# Side-chain substitutions in a minibinder against DNA-binding protein HU

The target is DNA-binding protein HU from Pilibacter termitis.

Target sequence: MIGKQELVEELANRTGLSKKEAKLAHETIFQLIQEQLAKGKRVKLVGFGAFFVKTRVAHIGIHPTTRERIQVPETNVPLFRPGTHLRKAINQRGVE

Starting binder sequence: SALEEAINELENLIDSLSKDPSISEEQRFAVMMADALLKKVLPKVESPKRKERFARFLIRFLRQ

Predicted structure:
Amino acid sequence: MIGKQELVEELANRTGLSKKEAKLAHETIFQLIQEQLAKGKRVKLVGFGAFFVKTRVAHIGIHPTTRERIQVPETNVPLFRPGTHLRKAINQRGVE
Amino acid sequence: SALEEAINELENLIDSLSKDPSISEEQRFAVMMADALLKKVLPKVESPKRKERFARFLIRFLRQ
């Protein structure tokens, strides 16, 4: 499993940025994505996929044990839809 | 200088694309990302050579 530290190192290697500069670039990109999703906007990344927010509307449910009507609150969940290029890339691992 | 040329080209490209109502949603986010990197990262790049390379990288990113 790789995380932020490994991604930042690879970004620095590919761009020639220092690790400090690459860390700032990494943080800036993900903060921007988070901010757009917090506003309910989609983030579409060419050649990768799209991040978006799905809203599960509030509704009245029935408690299975007590048979009481209960309020199920509205919930927002972040989702990712992979694009065609990403799906193709993960199916080429046999040639690595 | 090559650095000044790269930064001017990047700034002009961001400004032009930001004002263009016909660009895609994907391109509009790419422009927003490049602008954030130009404003928050590029000034902190210490080497003029690395700064030029990063500016050129952002130009290529926006033109794809």

All structures and outcomes here come from computational prediction, not from measurement.

## 1. F54P

With F54P in the binder's third helix, computed binding goes down sharply. The original phenylalanine rests against target L17, whereas the variant has no reliably predicted binding position. Proline removes the aromatic ring and cannot donate a helical backbone hydrogen bond, so it probably harms both packing and fold. The starting sequence remains the running best.

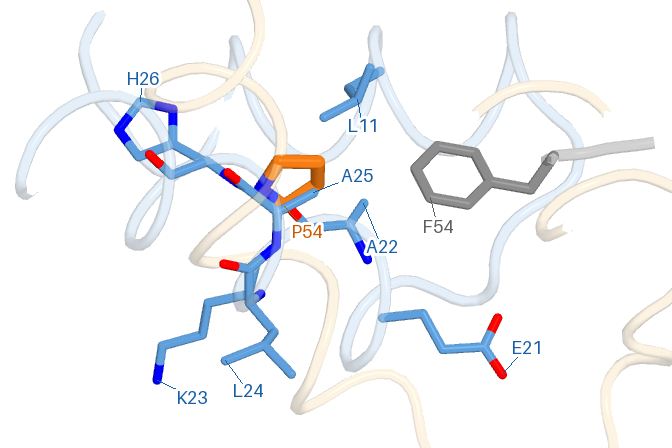
F54P, overlaid on the earlier pose near target E21, L24 and A25, with the old side chain gray, the new one orange and target residues blue. Here and below, any dashes link polar atoms that lie close in one sampled model; the discussion ignores those that don't recur across predictions.

## 2. F29L

F29L, in the binder's second helix, is predicted to destabilize the complex greatly. Phenylalanine spans target L32, I33, Q36, V43 and L45, while leucine reaches only V43. Binder K40 gains a contact with target T28. The reduced packing may matter in this particular sequence, but it does not establish that the site needs a ring.

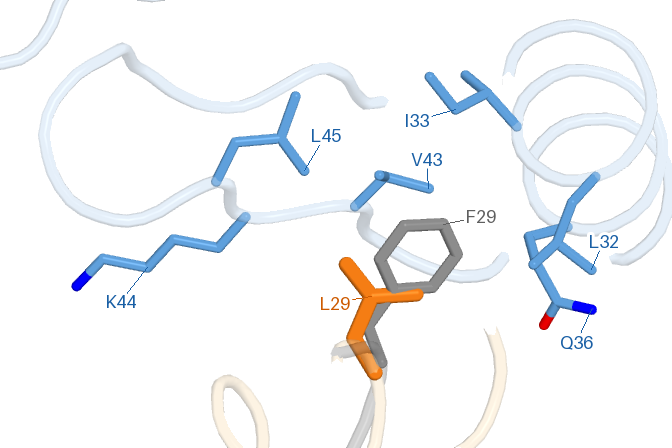
F29L beside target L32, I33, Q36, V43 and L45.

## 3. E25Q, E26R, A36I

Combining E25Q, E26R and A36I in the second helix sends computed binding far down, and the placement of the binder becomes uncertain. Originally, binder E25 and E26 form salt bridges with target R42 and K44, and A36 grazes target T28. Neutralizing one acid and reversing the other's charge plausibly suits this basic strand region poorly, although no substitution is tested separately.

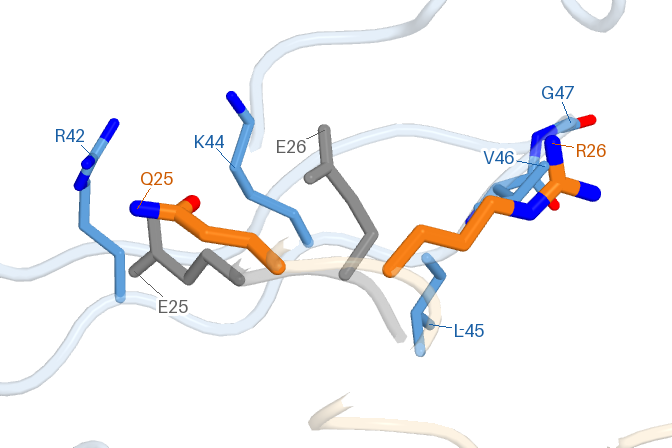
E26R and E25Q, overlaid on the earlier pose near target R42, K44 and V46.

## 4. R50T

Computed binding drops steeply with R50T in the third helix. Binder R50 forms a salt bridge with target E21, and threonine instead sits against target G16 in the nearby loop. A short, neutral side chain apparently cannot replace arginine's reach and positive charge.

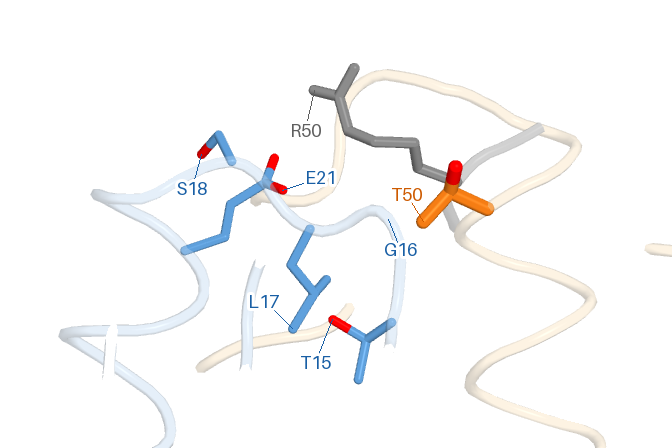
R50T with target G16, L17 and E21.

## 5. L37V

The second-helix substitution L37V is predicted to destabilize the complex severely. Leucine lies against A25, T28 and I29 on a target helix, whereas valine only brushes T28 and I29. Valine is still hydrophobic, but is probably too short to fill this space.

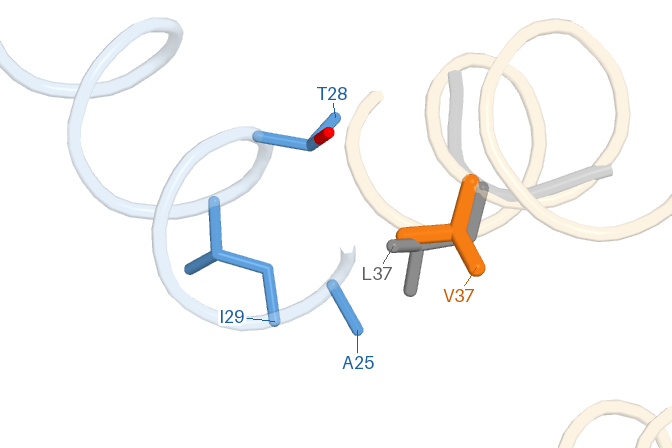
L37V facing target A25, T28 and I29.

## 6. L37F

L37F, at the same position, brings a large fall in computed binding. Phenylalanine keeps leucine's contacts with target A25, T28 and I29, but binder F29 loses target I33 and binder F54 loses target L17. The ring may shift the binder enough to loosen packing elsewhere. Together with L37V, this suggests that fit matters more here than hydrophobicity alone.

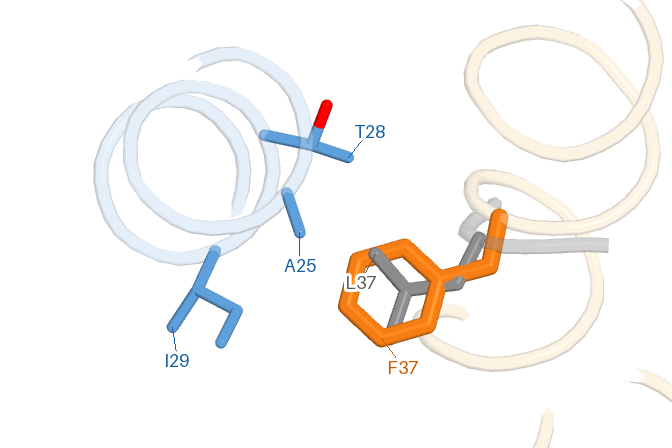
L37F facing target A25, T28 and I29.

## 7. E46I

Computed binding goes down with E46I, in the loop between the binder's second and third helices. The backbone of binder E46 hydrogen-bonds to target E21, which I46 only grazes. Binder E26 also loses its salt bridge to target K44, while binder E25 gains packing against that lysine. Since the lost hydrogen bond involves the backbone, isoleucine may act by altering the loop's shape.

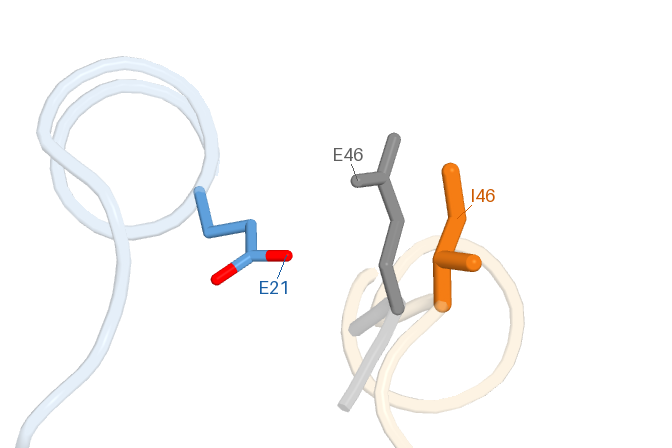
E46I next to target E21.

## 8. E26L, M32R, R53F

A design carrying E26L and M32R in the second helix and R53F in the third is predicted to be far less stable in complex, with no dependable binding geometry. In the running best, binder E26 contacts target K44 and V46, M32 lies against target L32 and Q36, and R53 skims target G16. Losing the salt bridge to K44 and placing a charge beside L32 could each contribute.

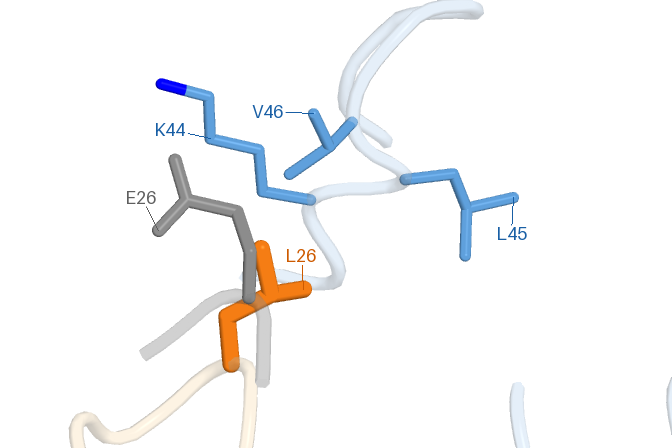
E26L near target K44, L45 and V46.

## 9. F29I, M32E, M33I

F29I, M32E and M33I, all in the second helix, lower computed binding greatly and leave the docking unresolved. The original side chains together cover target I29, L32, I33, Q36, V43 and L45. Glutamate may be a poor match for this mostly nonpolar surface, but its effect cannot be separated from those of the isoleucines.

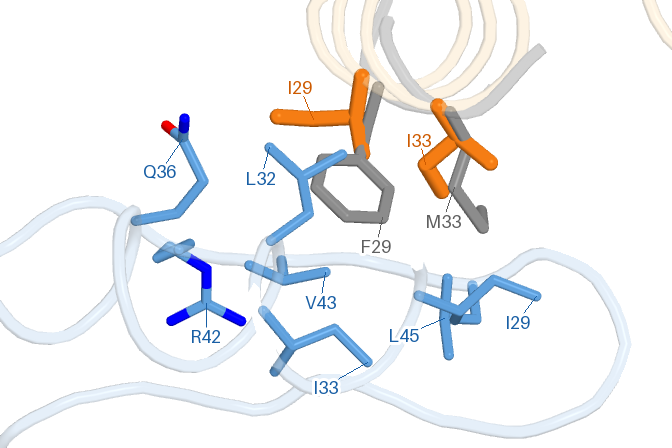
F29I and M33I near target I29, L32, I33 and V43.

## 10. E25D, L37I, E46D

With E25D and L37I in the second helix and E46D in the following loop, computed binding goes down by a wide margin. Binder D25 loses the salt bridge to target R42 and finds no lasting partner. I37 keeps target A25 and T28 but loses I29. D46 retains the backbone hydrogen bond to target E21 but brings its negative charge close to it. Each substitution is chemically conservative, yet small changes in reach and branching appear to add up.

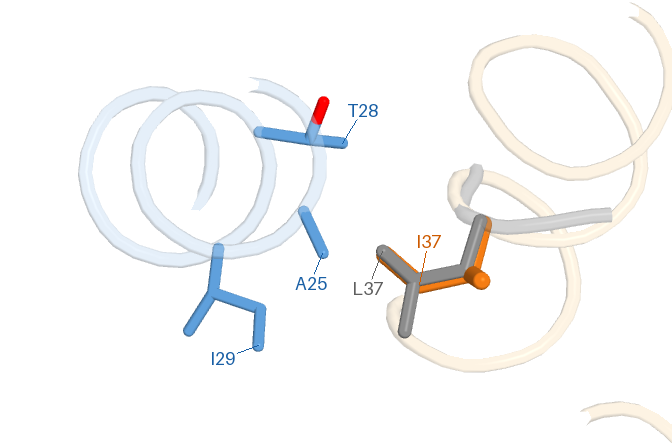
L37I facing target A25, T28 and I29.

## 11. E26D, V45A, R50L

E26D in the second helix, V45A in the loop and R50L in the third helix are predicted to destabilize the complex heavily. No trustworthy arrangement emerges. Aspartate shortens the acid that pairs with target K44, alanine trims the packing against target E21, and leucine cannot form R50's salt bridge with E21. The last loss is consistent with R50T, though it is not isolated here.

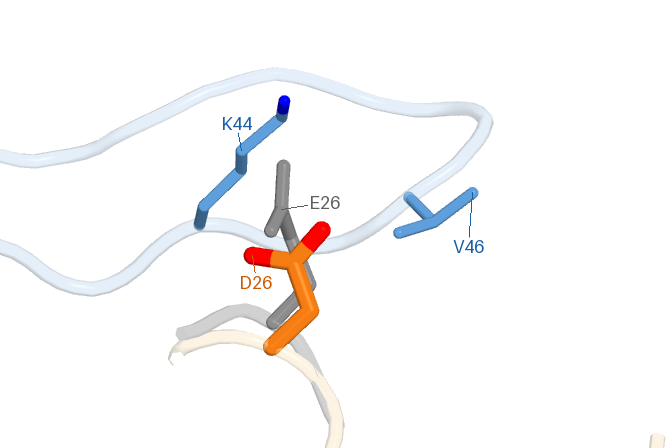
E26D near target K44 and V46.

## 12. V41Y

Computed binding falls a long way with V41Y, late in the second helix. Binder V41 fits against target L24 and A25, while the tyrosine variant cannot be placed with confidence. The helices probably approach too closely here to admit a large ring.

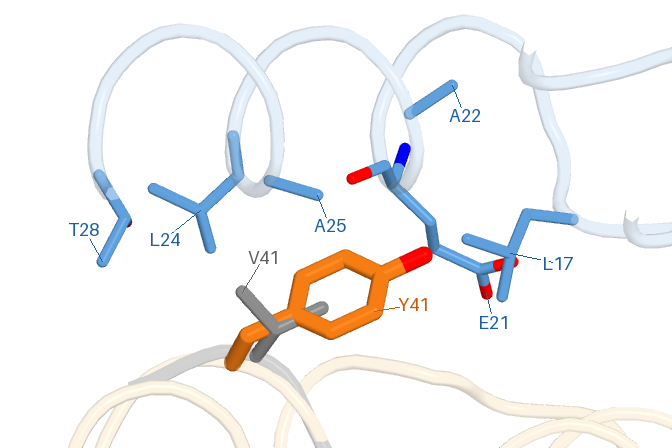
V41Y, overlaid on the earlier pose near target L24, A25 and T28.

## 13. E25Q, V45Y, R50A

Together, E25Q, V45Y and R50A cause a large decline in computed binding, and the binder's position is poorly defined. The design removes the charges that pair with target R42 and E21, from the second and third helices respectively. It also puts a bulky ring where the loop's valine meets E21. Lost charge pairing and crowding are both plausible causes.

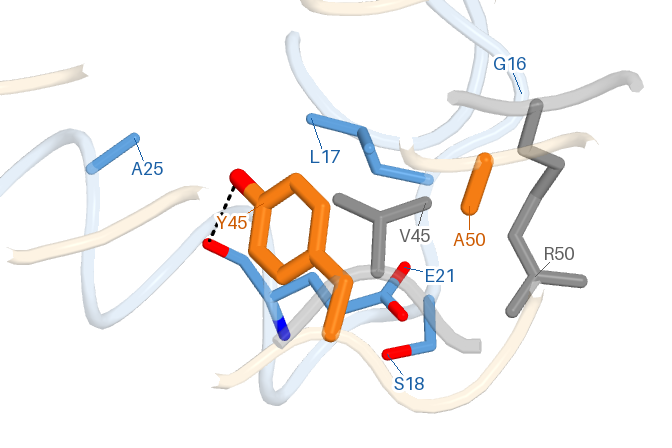
V45Y and R50A near target L17, S18 and E21.

## 14. E26L, L37H, V45F

The complex is predicted to be strongly destabilized by E26L and L37H in the second helix with V45F in the loop. The binding mode is unclear. Leucine cannot form a salt bridge with target K44, histidine brings a polar ring to the site beside target A25, T28 and I29, and phenylalanine adds bulk near target E21. Any of these might be responsible.

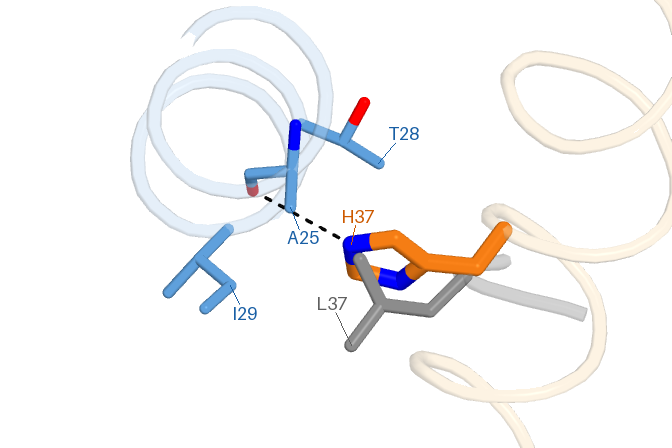
L37H facing target A25, T28 and I29.

## 15. E26R, A36S, V41I

Computed binding is much lower with the second-helix substitutions E26R, A36S and V41I, and no convincing pose is found. Arginine puts a positive charge where glutamate pairs with target K44, making repulsion a possible cause. Serine adds a hydroxyl near target T28, and isoleucine enlarges the side chain facing target L24 and A25. Their separate effects are unknown.

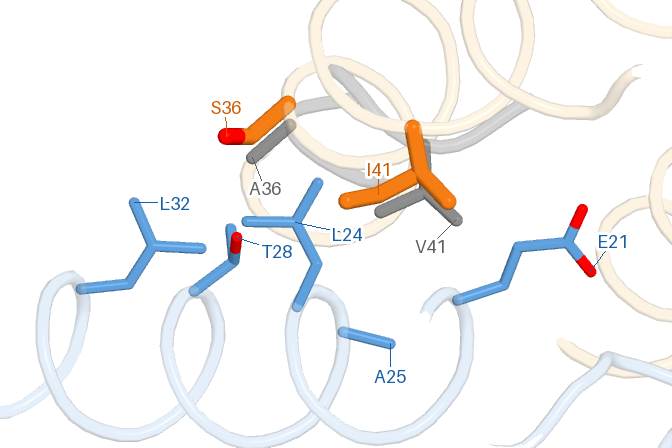
V41I and A36S near target L24, A25, T28 and L32.

## 16. A36R

With A36R in the second helix, computed binding goes up. Alanine only grazes target T28, whereas arginine packs against it and forms a salt bridge with target E35. Binder E25 also gains packing against target K44. Arginine likely suits this site because its long chain can lie along the target helix while its charged tip reaches an acid. This design becomes the running best.

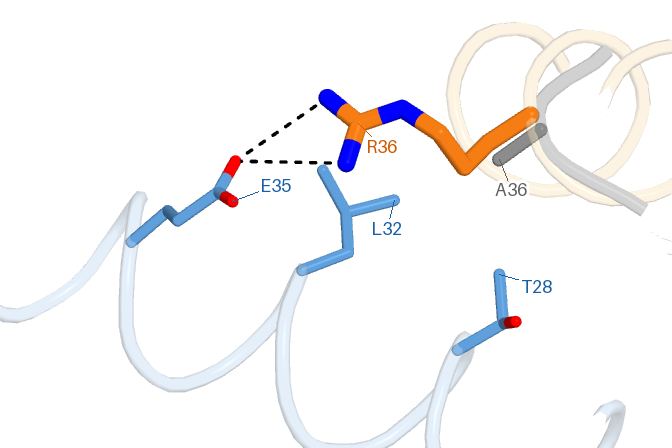
A36R with target T28, L32 and E35.

## 17. F29I, M32Q, R50N

Added to the A36R design, F29I and M32Q in the second helix and R50N in the third are predicted to destabilize the complex markedly. The binder has no well-supported placement. The first two substitutions reshape the surface facing target L32, Q36 and V43. Asparagine replaces an arginine that now both packs against target L17 and pairs with E21, a loss that may account for part of the decline. A36R alone remains the running best.

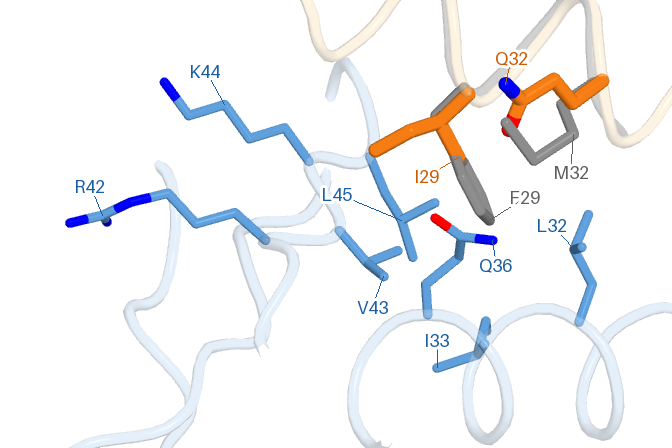
F29I and M32Q, overlaid on the earlier pose near target L32, I33, Q36 and V43.

## 18. F29V, M33I, R53S

F29V and M33I in the second helix, with R53S in the third, are predicted to stabilize the complex relative to the A36R design. Binder V29 keeps only target V43 from phenylalanine's broad footprint. Binder I33 keeps target L32 but loses I29, and S53 still skims target T15 but no longer G16.

These reduced contacts do not explain the gain, and no single substitution can be credited. F29L also reaches only V43 and has the opposite outcome, so the value of a smaller residue may depend on its shape or its neighbors. All three substitutions are carried forward.

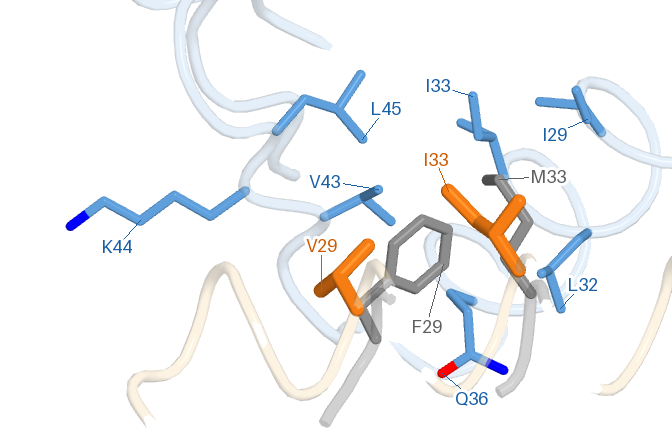
F29V and M33I near target I29, L32, I33 and V43.

## The best design and what the target favors

The best design carries F29V, M33I, A36R and R53S. Its interface is confidently modelled, and its computed binding is far above that of the starting sequence.

Final binder sequence: SALEEAINELENLIDSLSKDPSISEEQRVAVMIADRLLKKVLPKVESPKRKESFARFLIRFLRQ

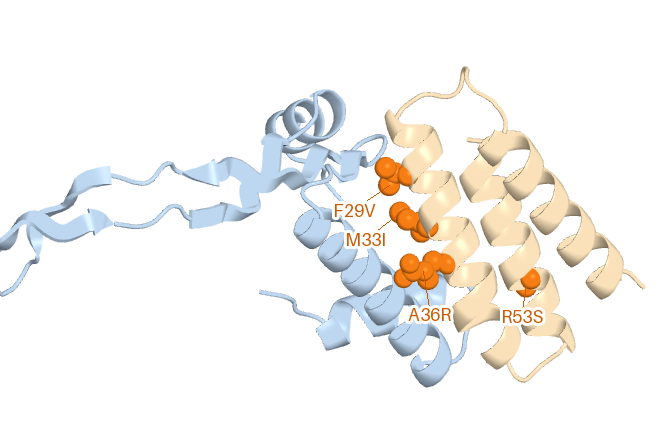
The whole final complex, with the target pale blue, the binder pale orange and side chains that differ from the start as orange spheres.

The predictions favor a closely fitted nonpolar center. Binder L37 and V41 lie along the target helix bearing L24, A25, T28 and I29, supported by binder K40 and K44. Leucine at 37 outperforms both valine and phenylalanine, and compact valine at 41 outperforms tyrosine. Binder M32 and I33 cover target L32, while V29 meets target V43. Position 29 does not need an aromatic ring in this combination. At the other end, binder V45 and F54 pack against target L17, and F57 against T15.

Around this center, the predictions favor long side chains with complementary charges. Binder R36 pairs with target E35, and binder R50 with target E21, each supported by a single substitution. Binder E25 and E26 pair with target R42 and K44, although the evidence for keeping them comes only from combined changes. Glutamate is also preferred to isoleucine at binder position 46, whose backbone bonds to target E21.

The changes to avoid, by these predictions, are proline at binder position 54, rings at 37 or 41, shortening at 37, and loss of the arginine at 50. Removing, shortening or reversing the acids at 25 and 26 also appears unfavorable.